Student: The surface this binder covers includes a strand carrying glutamate, tyrosine and tryptophan, nearby loops, and a largely hydrophobic helical patch. It belongs to a Mut7-C RNAse domain-containing protein from Sulfolobaceae.

The target sequence is: MRTMLTQKFVVDSMLGKIARWLRIMGYDTLYSNDFEDWKILKIAETQKRIIITRDRGIYYRSLKRGLNCILLSPDSNIIQDLAFIALRSKIDLSVNINATRCPQCNSVLSKLSESMWLCPKCKKEYWKGRHWRTIEEIIIKANSELVKLETKNDSRGTGTDTGVKRRDRTVTNRNS

The starting 64-residue minibinder is: QPSFEDDEEERREMMEEILRIIKEYERSDPNGENAEIIRRLKRIYKRVEDGEFAISMFEALQQQ

This is the structural model for those sequences.
């Protein structure tokens, strides 16, 4: 049985959309547009949360403190961001309608039906709606991007460690 | 053409689902314990009927 230890985040004040996506995927994600850098670092340290930021200053300060921090590219889109977060944090990119969180306030949503939720804290109602397909498509695209990132990281070792070197060594021995 | 009719159809589907949920809570309420959630669902129904409540999960992702 795998225990996934990284499912809690604190997100840079500029990254509200990322926080909302993580919340609907069920991950406990702290975010406020008022969080200053020191607050993000304090929250991450005291609550054992992964920091998500585009700010190099926060990133380097987190490294000095031994904190887990994901530094996003300044030019990436939501699909690329979600895939990179999943690569680094090992979360699943999926939505379980029985275990989603309020995009507004992070509370676990009460499921009223297969198509409707209520946030018990902020009292907002959410409807699955016709655009749920768009959410699913974005999740699918993010999973495809994640596979590309994993393949890019891993493919070097498979091709260079084994028999290919011996065949290439034969070719290069003609130099000697 | 398709967007206005699609929005109206989605509103009607939402209203029908809320009514179905209300009926389920009314049917499973032997002690009246569901009165508050039923009252809330009726208010939600009225807001949707009036056009004030139309937040899909996708819209919530796009806001703020």

How do they meet?

Tutor: The binder's first two helices lie against the target's strands and loops, while its third reaches the helical patch. All structures and binding effects here are computed, not measured.

Student: How would you classify R40P, R47L and F53Q together: enhancing, neutral or detrimental?

Tutor: Detrimental to predicted binding. In binder helix 2, Arg40 and Arg47 form salt bridges with target Glu125, while the binder's loop residue Phe53 has no stable contact. The variant cannot be placed reliably. Lost charge pairing or a helix strained by proline could be responsible.

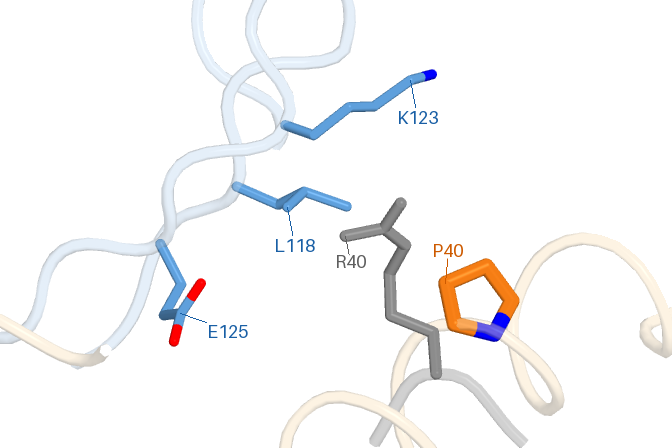
R40P near target Leu118, Lys123 and Glu125, with the old side chain gray, the new one orange and target residues blue. These views use one predicted model apiece and draw its polar contacts as dashes; the text counts only contacts that most of the models share.

Student: Does the D6E variant outperform the running best?

Tutor: No, they are predicted to perform alike. Either acid at this helix 1 position only grazes target Arg130, so the extra length seems to add nothing. The binder keeps Asp6.

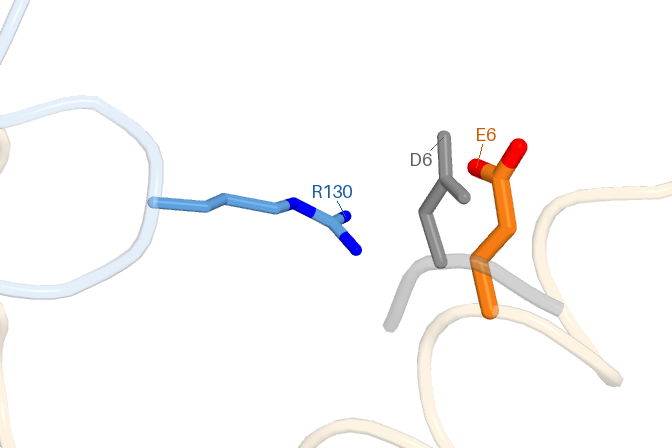
D6E beside target Arg130.

Student: Can E10Y, E13L and L61W together be regarded as beneficial?

Tutor: No, they are predicted to be severely detrimental. Binder Glu10 pairs with target Arg130 and hydrogen-bonds to target Trp127, which binder Glu13 only brushes. Binder Leu61, in helix 3, nestles against target Arg20, Trp21, Ile24 and Ile135. With both patches altered and no dependable model of the complex, the blame cannot be assigned.

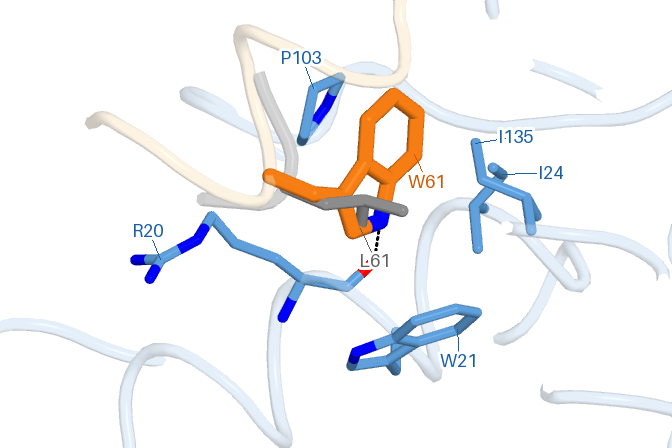
L61W among target Arg20, Trp21, Ile24, Pro103 and Ile135.

Student: Would L61W alone disrupt binding?

Tutor: Yes, predicted binding weakens, and again no trustworthy arrangement emerges. Tryptophan is hydrophobic too, but its broad, rigid ring probably fits poorly where leucine sits.

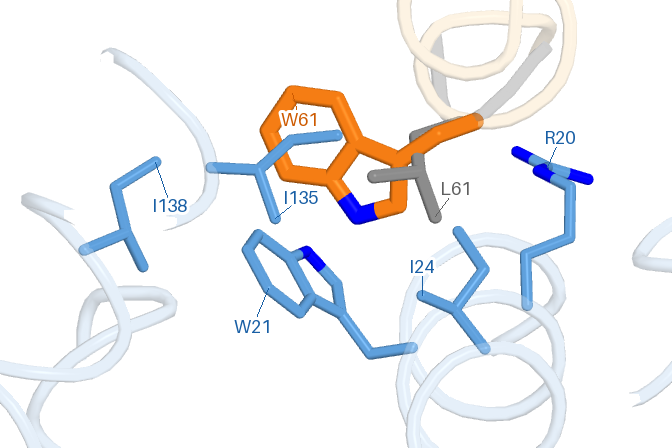
L61W with target Arg20, Trp21, Ile24, Ile135 and Ile138.

Student: Suppose R47V is introduced. What happens to binding?

Tutor: It is expected to weaken. Short, uncharged valine cannot replace the salt bridge from binder Arg47 to target Glu125. That suggests the pairing matters, although the variant's placement is too uncertain to describe new contacts.

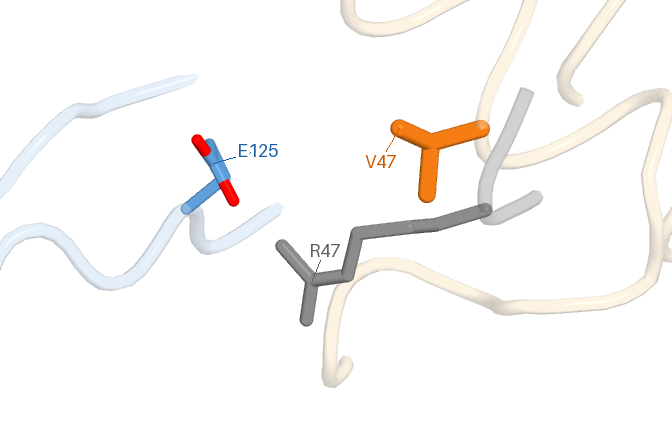
R47V opposite target Glu125.

Student: R40H: keep or toss?

Tutor: Keep; predicted binding improves, making this the running best. Like the arginine, binder His40 rests against target Leu118 and Lys123, but it trades the salt bridge with target Glu125 for a hydrogen bond to the backbone of Lys123. A compact polar ring may suit this spot better than a long, flexible cation.

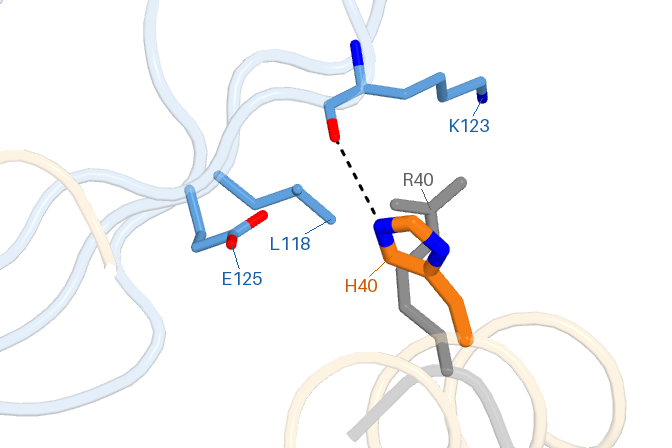
R40H beside target Leu118, Lys123 and Glu125.

Student: Is the combination of D6E, E10D and M14I enhancing, neutral or detrimental?

Tutor: Detrimental, by prediction. In the running best, binder Asp6 makes a backbone hydrogen bond with target Arg130, which Glu6 hardly reaches. Binder Asp10 keeps its salt bridge but loses the hydrogen bond to target Trp127, while Ile14 touches that ring as methionine does. Binder His40 also loses its bond to target Lys123. Any of these losses could contribute.

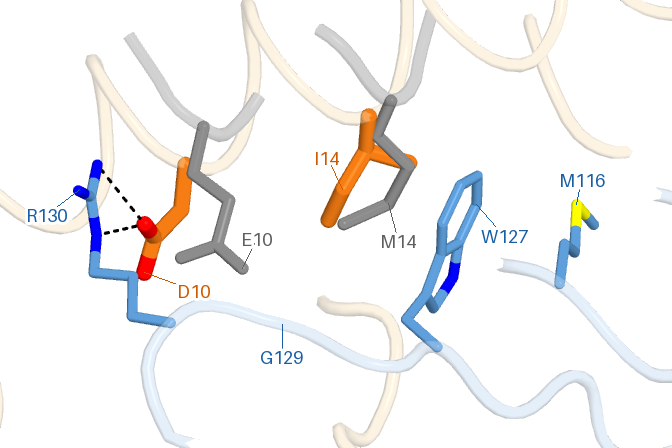
E10D and M14I near target Met116, Trp127, Gly129 and Arg130.

Student: Does E10D by itself outperform the running best?

Tutor: No, it is predicted to underperform. Binder Asp10 still pairs with target Arg130 and touches Trp127, but without the hydrogen bond to that tryptophan. Farther along helix 1, binder Glu17 and Ile21 lose some packing. Since charge is unchanged, glutamate's extra reach appears to matter.

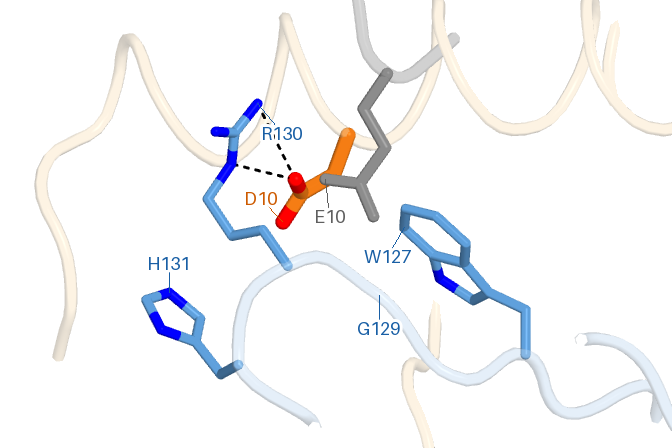
E10D with target Trp127, Gly129, Arg130 and His131.

Student: Is I18V beneficial for engaging the target?

Tutor: No, its computed effect is inconsequential. Both side chains meet target Met116 from binder helix 1, so isoleucine's additional carbon seems dispensable. The running best still carries only R40H.

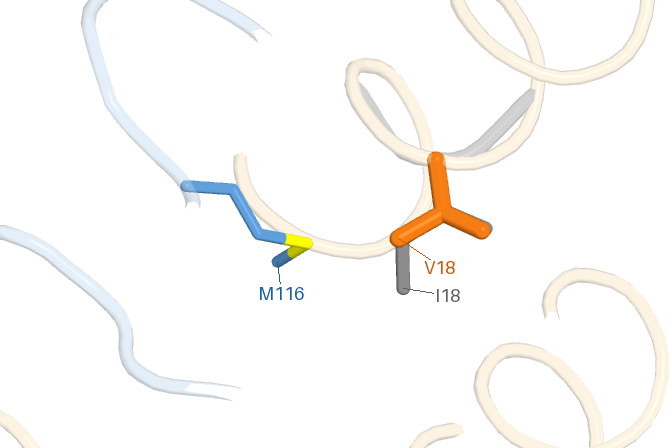
I18V against target Met116.

Student: Would I44L disrupt binding?

Tutor: No, it enhances predicted binding and joins R40H in the running best. Either side chain lies against target Glu125 from binder helix 2. Leucine generally favors helices more than isoleucine does, which might help, but the contacts don't explain the gain. Binder His40 even loses its hydrogen bond to target Lys123, so that bond looks nonessential.

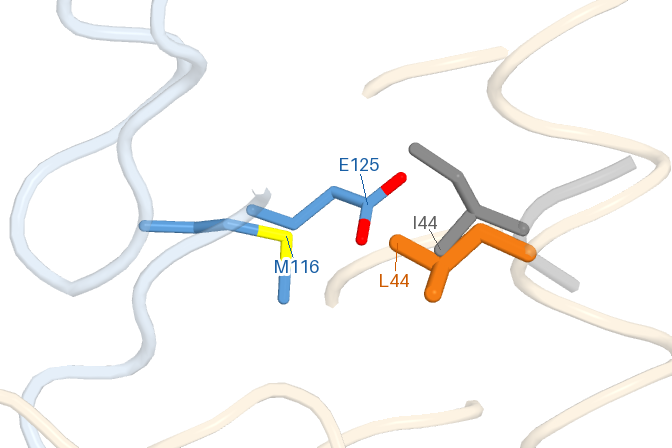
I44L near target Met116 and Glu125.

Student: Suppose E10P, F58Y and A60S go in together. What happens?

Tutor: Binding is expected to weaken. Binder Pro10 has no lasting target contact, giving up glutamate's links to target Trp127 and Arg130, and it may distort helix 1. In helix 3, binder Tyr58 still meets target His131, Thr134 and Ile135, and binder Ser60 still meets target Pro103 and Tyr126. Proline is the likeliest culprit, though it is not isolated here, and binder Leu61 also loses its backbone hydrogen bond to target Arg20.

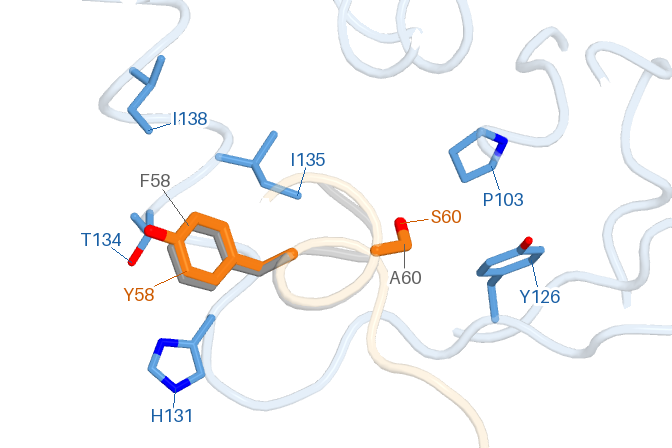
F58Y and A60S with target Pro103, Tyr126, His131, Thr134 and Ile135.

Student: I18V, I21M and L61W together: keep or toss?

Tutor: Toss; modelled binding worsens sharply. Binder Val18 retains contact with target Met116, and binder Met21, like isoleucine, meets target Leu112, Ser113 and Met116. Binder Trp61 stays against target Trp21 and Ile24, but exchanges packing with target Arg20 and Ile135 for Lys17. L61W is unfavorable alone in the starting design, making it the main suspect, though the others may contribute.

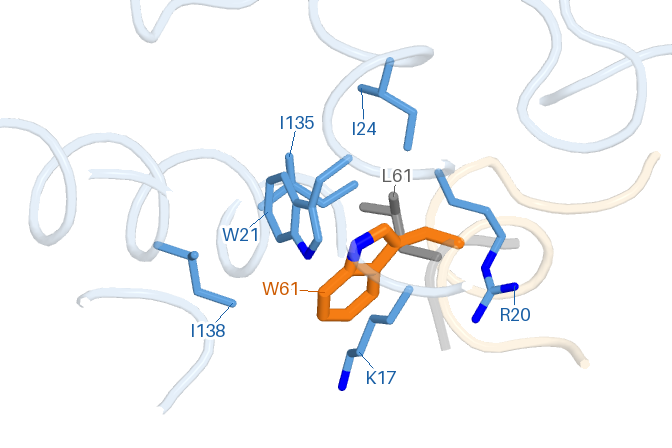
L61W among target Lys17, Arg20, Trp21, Ile24 and Ile135.

Student: How would you classify the effect of E17W on affinity?

Tutor: Strongly detrimental in the prediction. Binder Glu17, in helix 1, hydrogen-bonds to target Ser113 and touches Trp127. The new ring lies against target Ser115 and Trp127 without that bond. Binder Glu10 also loses its bond to target Trp127, and binder Ile21 its packing with target Leu112 and Met116. The bulk may unsettle the helix's fit.

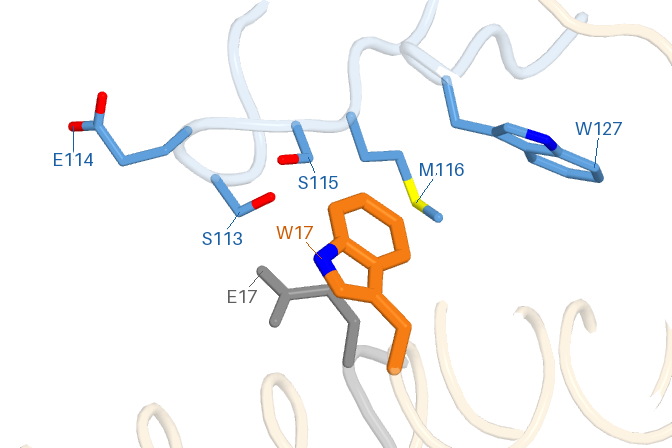
E17W near target Ser113, Ser115, Met116 and Trp127.

Student: Does the variant with S3T, E13I and I55M outperform the running best?

Tutor: Yes, it is predicted to, and all three mutations carry forward. Binder position 3 makes no consistent contact either way, and Ile13 gives up a faint touch on target Trp127. In the binder loop before helix 3, Met55 preserves the backbone hydrogen bond with target Trp127 but loses isoleucine's packing against target Tyr126. These contacts don't account for the gain, and no single mutation can take credit.

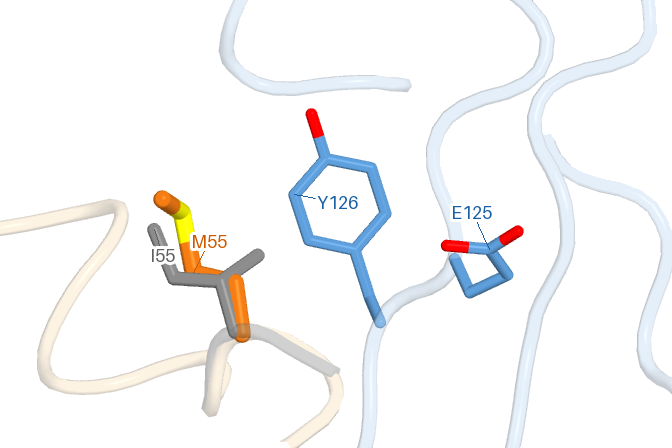
I55M beside target Glu125 and Tyr126.

Student: Can L61E be regarded as beneficial?

Tutor: No, it is computed to be highly detrimental. Leucine's packing and backbone hydrogen bond disappear, leaving binder Glu61 just skimming target Lys17 and Arg20. Binder Met57 also loses contact with target Ile24. Nearby positive charges apparently cannot compensate for putting a carboxylate at a hydrophobic patch.

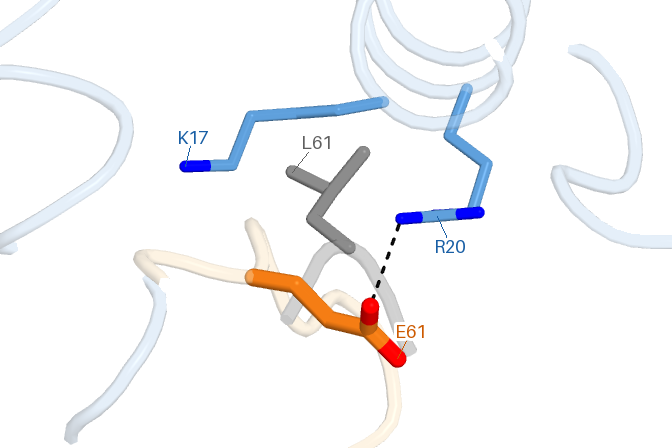
L61E near target Lys17 and Arg20, with the old binder overlaid on the new pose.

Student: Would I18V disrupt binding in the current running best?

Tutor: No, predicted binding looks undisturbed. Valine again preserves the contact with target Met116, suggesting that either branched side chain suffices. The binder retains Ile18.

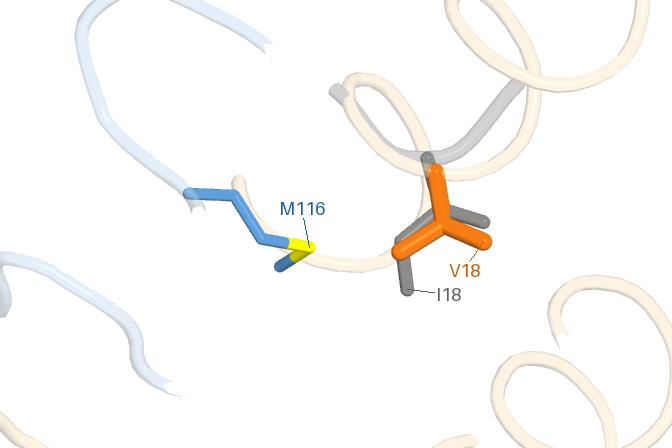
I18V next to target Met116.

Student: Suppose E10R is introduced. What becomes of binding?

Tutor: It is predicted to weaken. Glutamate's salt bridge with target Arg130 and its hydrogen bond to that residue's backbone give way to two positive charges close together. Binder Asp7 loses its own salt bridge to the same arginine. Attraction has probably become repulsion.

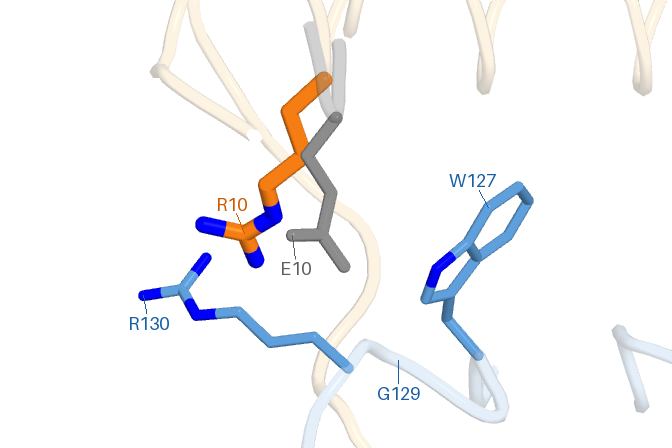
E10R with target Trp127, Gly129 and Arg130.

Student: Which design comes out best overall?

Tutor: The one carrying S3T, E13I, R40H, I44L and I55M. Its predicted binding is far better than the starting design's, and its interface is modelled with confidence.

Its sequence is: QPTFEDDEEERRIMMEEILRIIKEYERSDPNGENAEIIRHLKRLYKRVEDGEFAMSMFEALQQQ

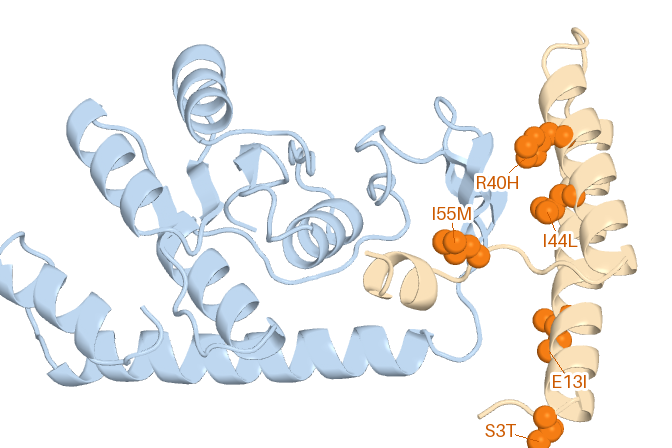
The final complex, with the target pale blue, the binder pale orange and side chains that differ from the start as orange spheres.

Student: So what does this target want from a binder?

Tutor: In helix 1, the predictions favor binder Glu10, with the charge and reach to engage target Arg130, and binder Glu17, which hydrogen-bonds to target Ser113. Binder Met14, Ile18 and Ile21 supply hydrophobic packing across target Trp127, Met116 and Leu112, with valine tolerated at position 18. In helix 2, binder His40, Leu44 and positively charged Arg47 are favored around target Glu125.

Binder Met55 and Met57 make backbone hydrogen bonds with target Trp127, while binder Met57, Phe58 and Leu61 cover the helical patch. Of these, only position 61 is changed on its own, and there the predictions favor a medium-sized aliphatic side chain.

They argue against tryptophan at binder positions 17 and 61, an acid at 61, valine in place of Arg47, and shortening Glu10 or reversing its charge.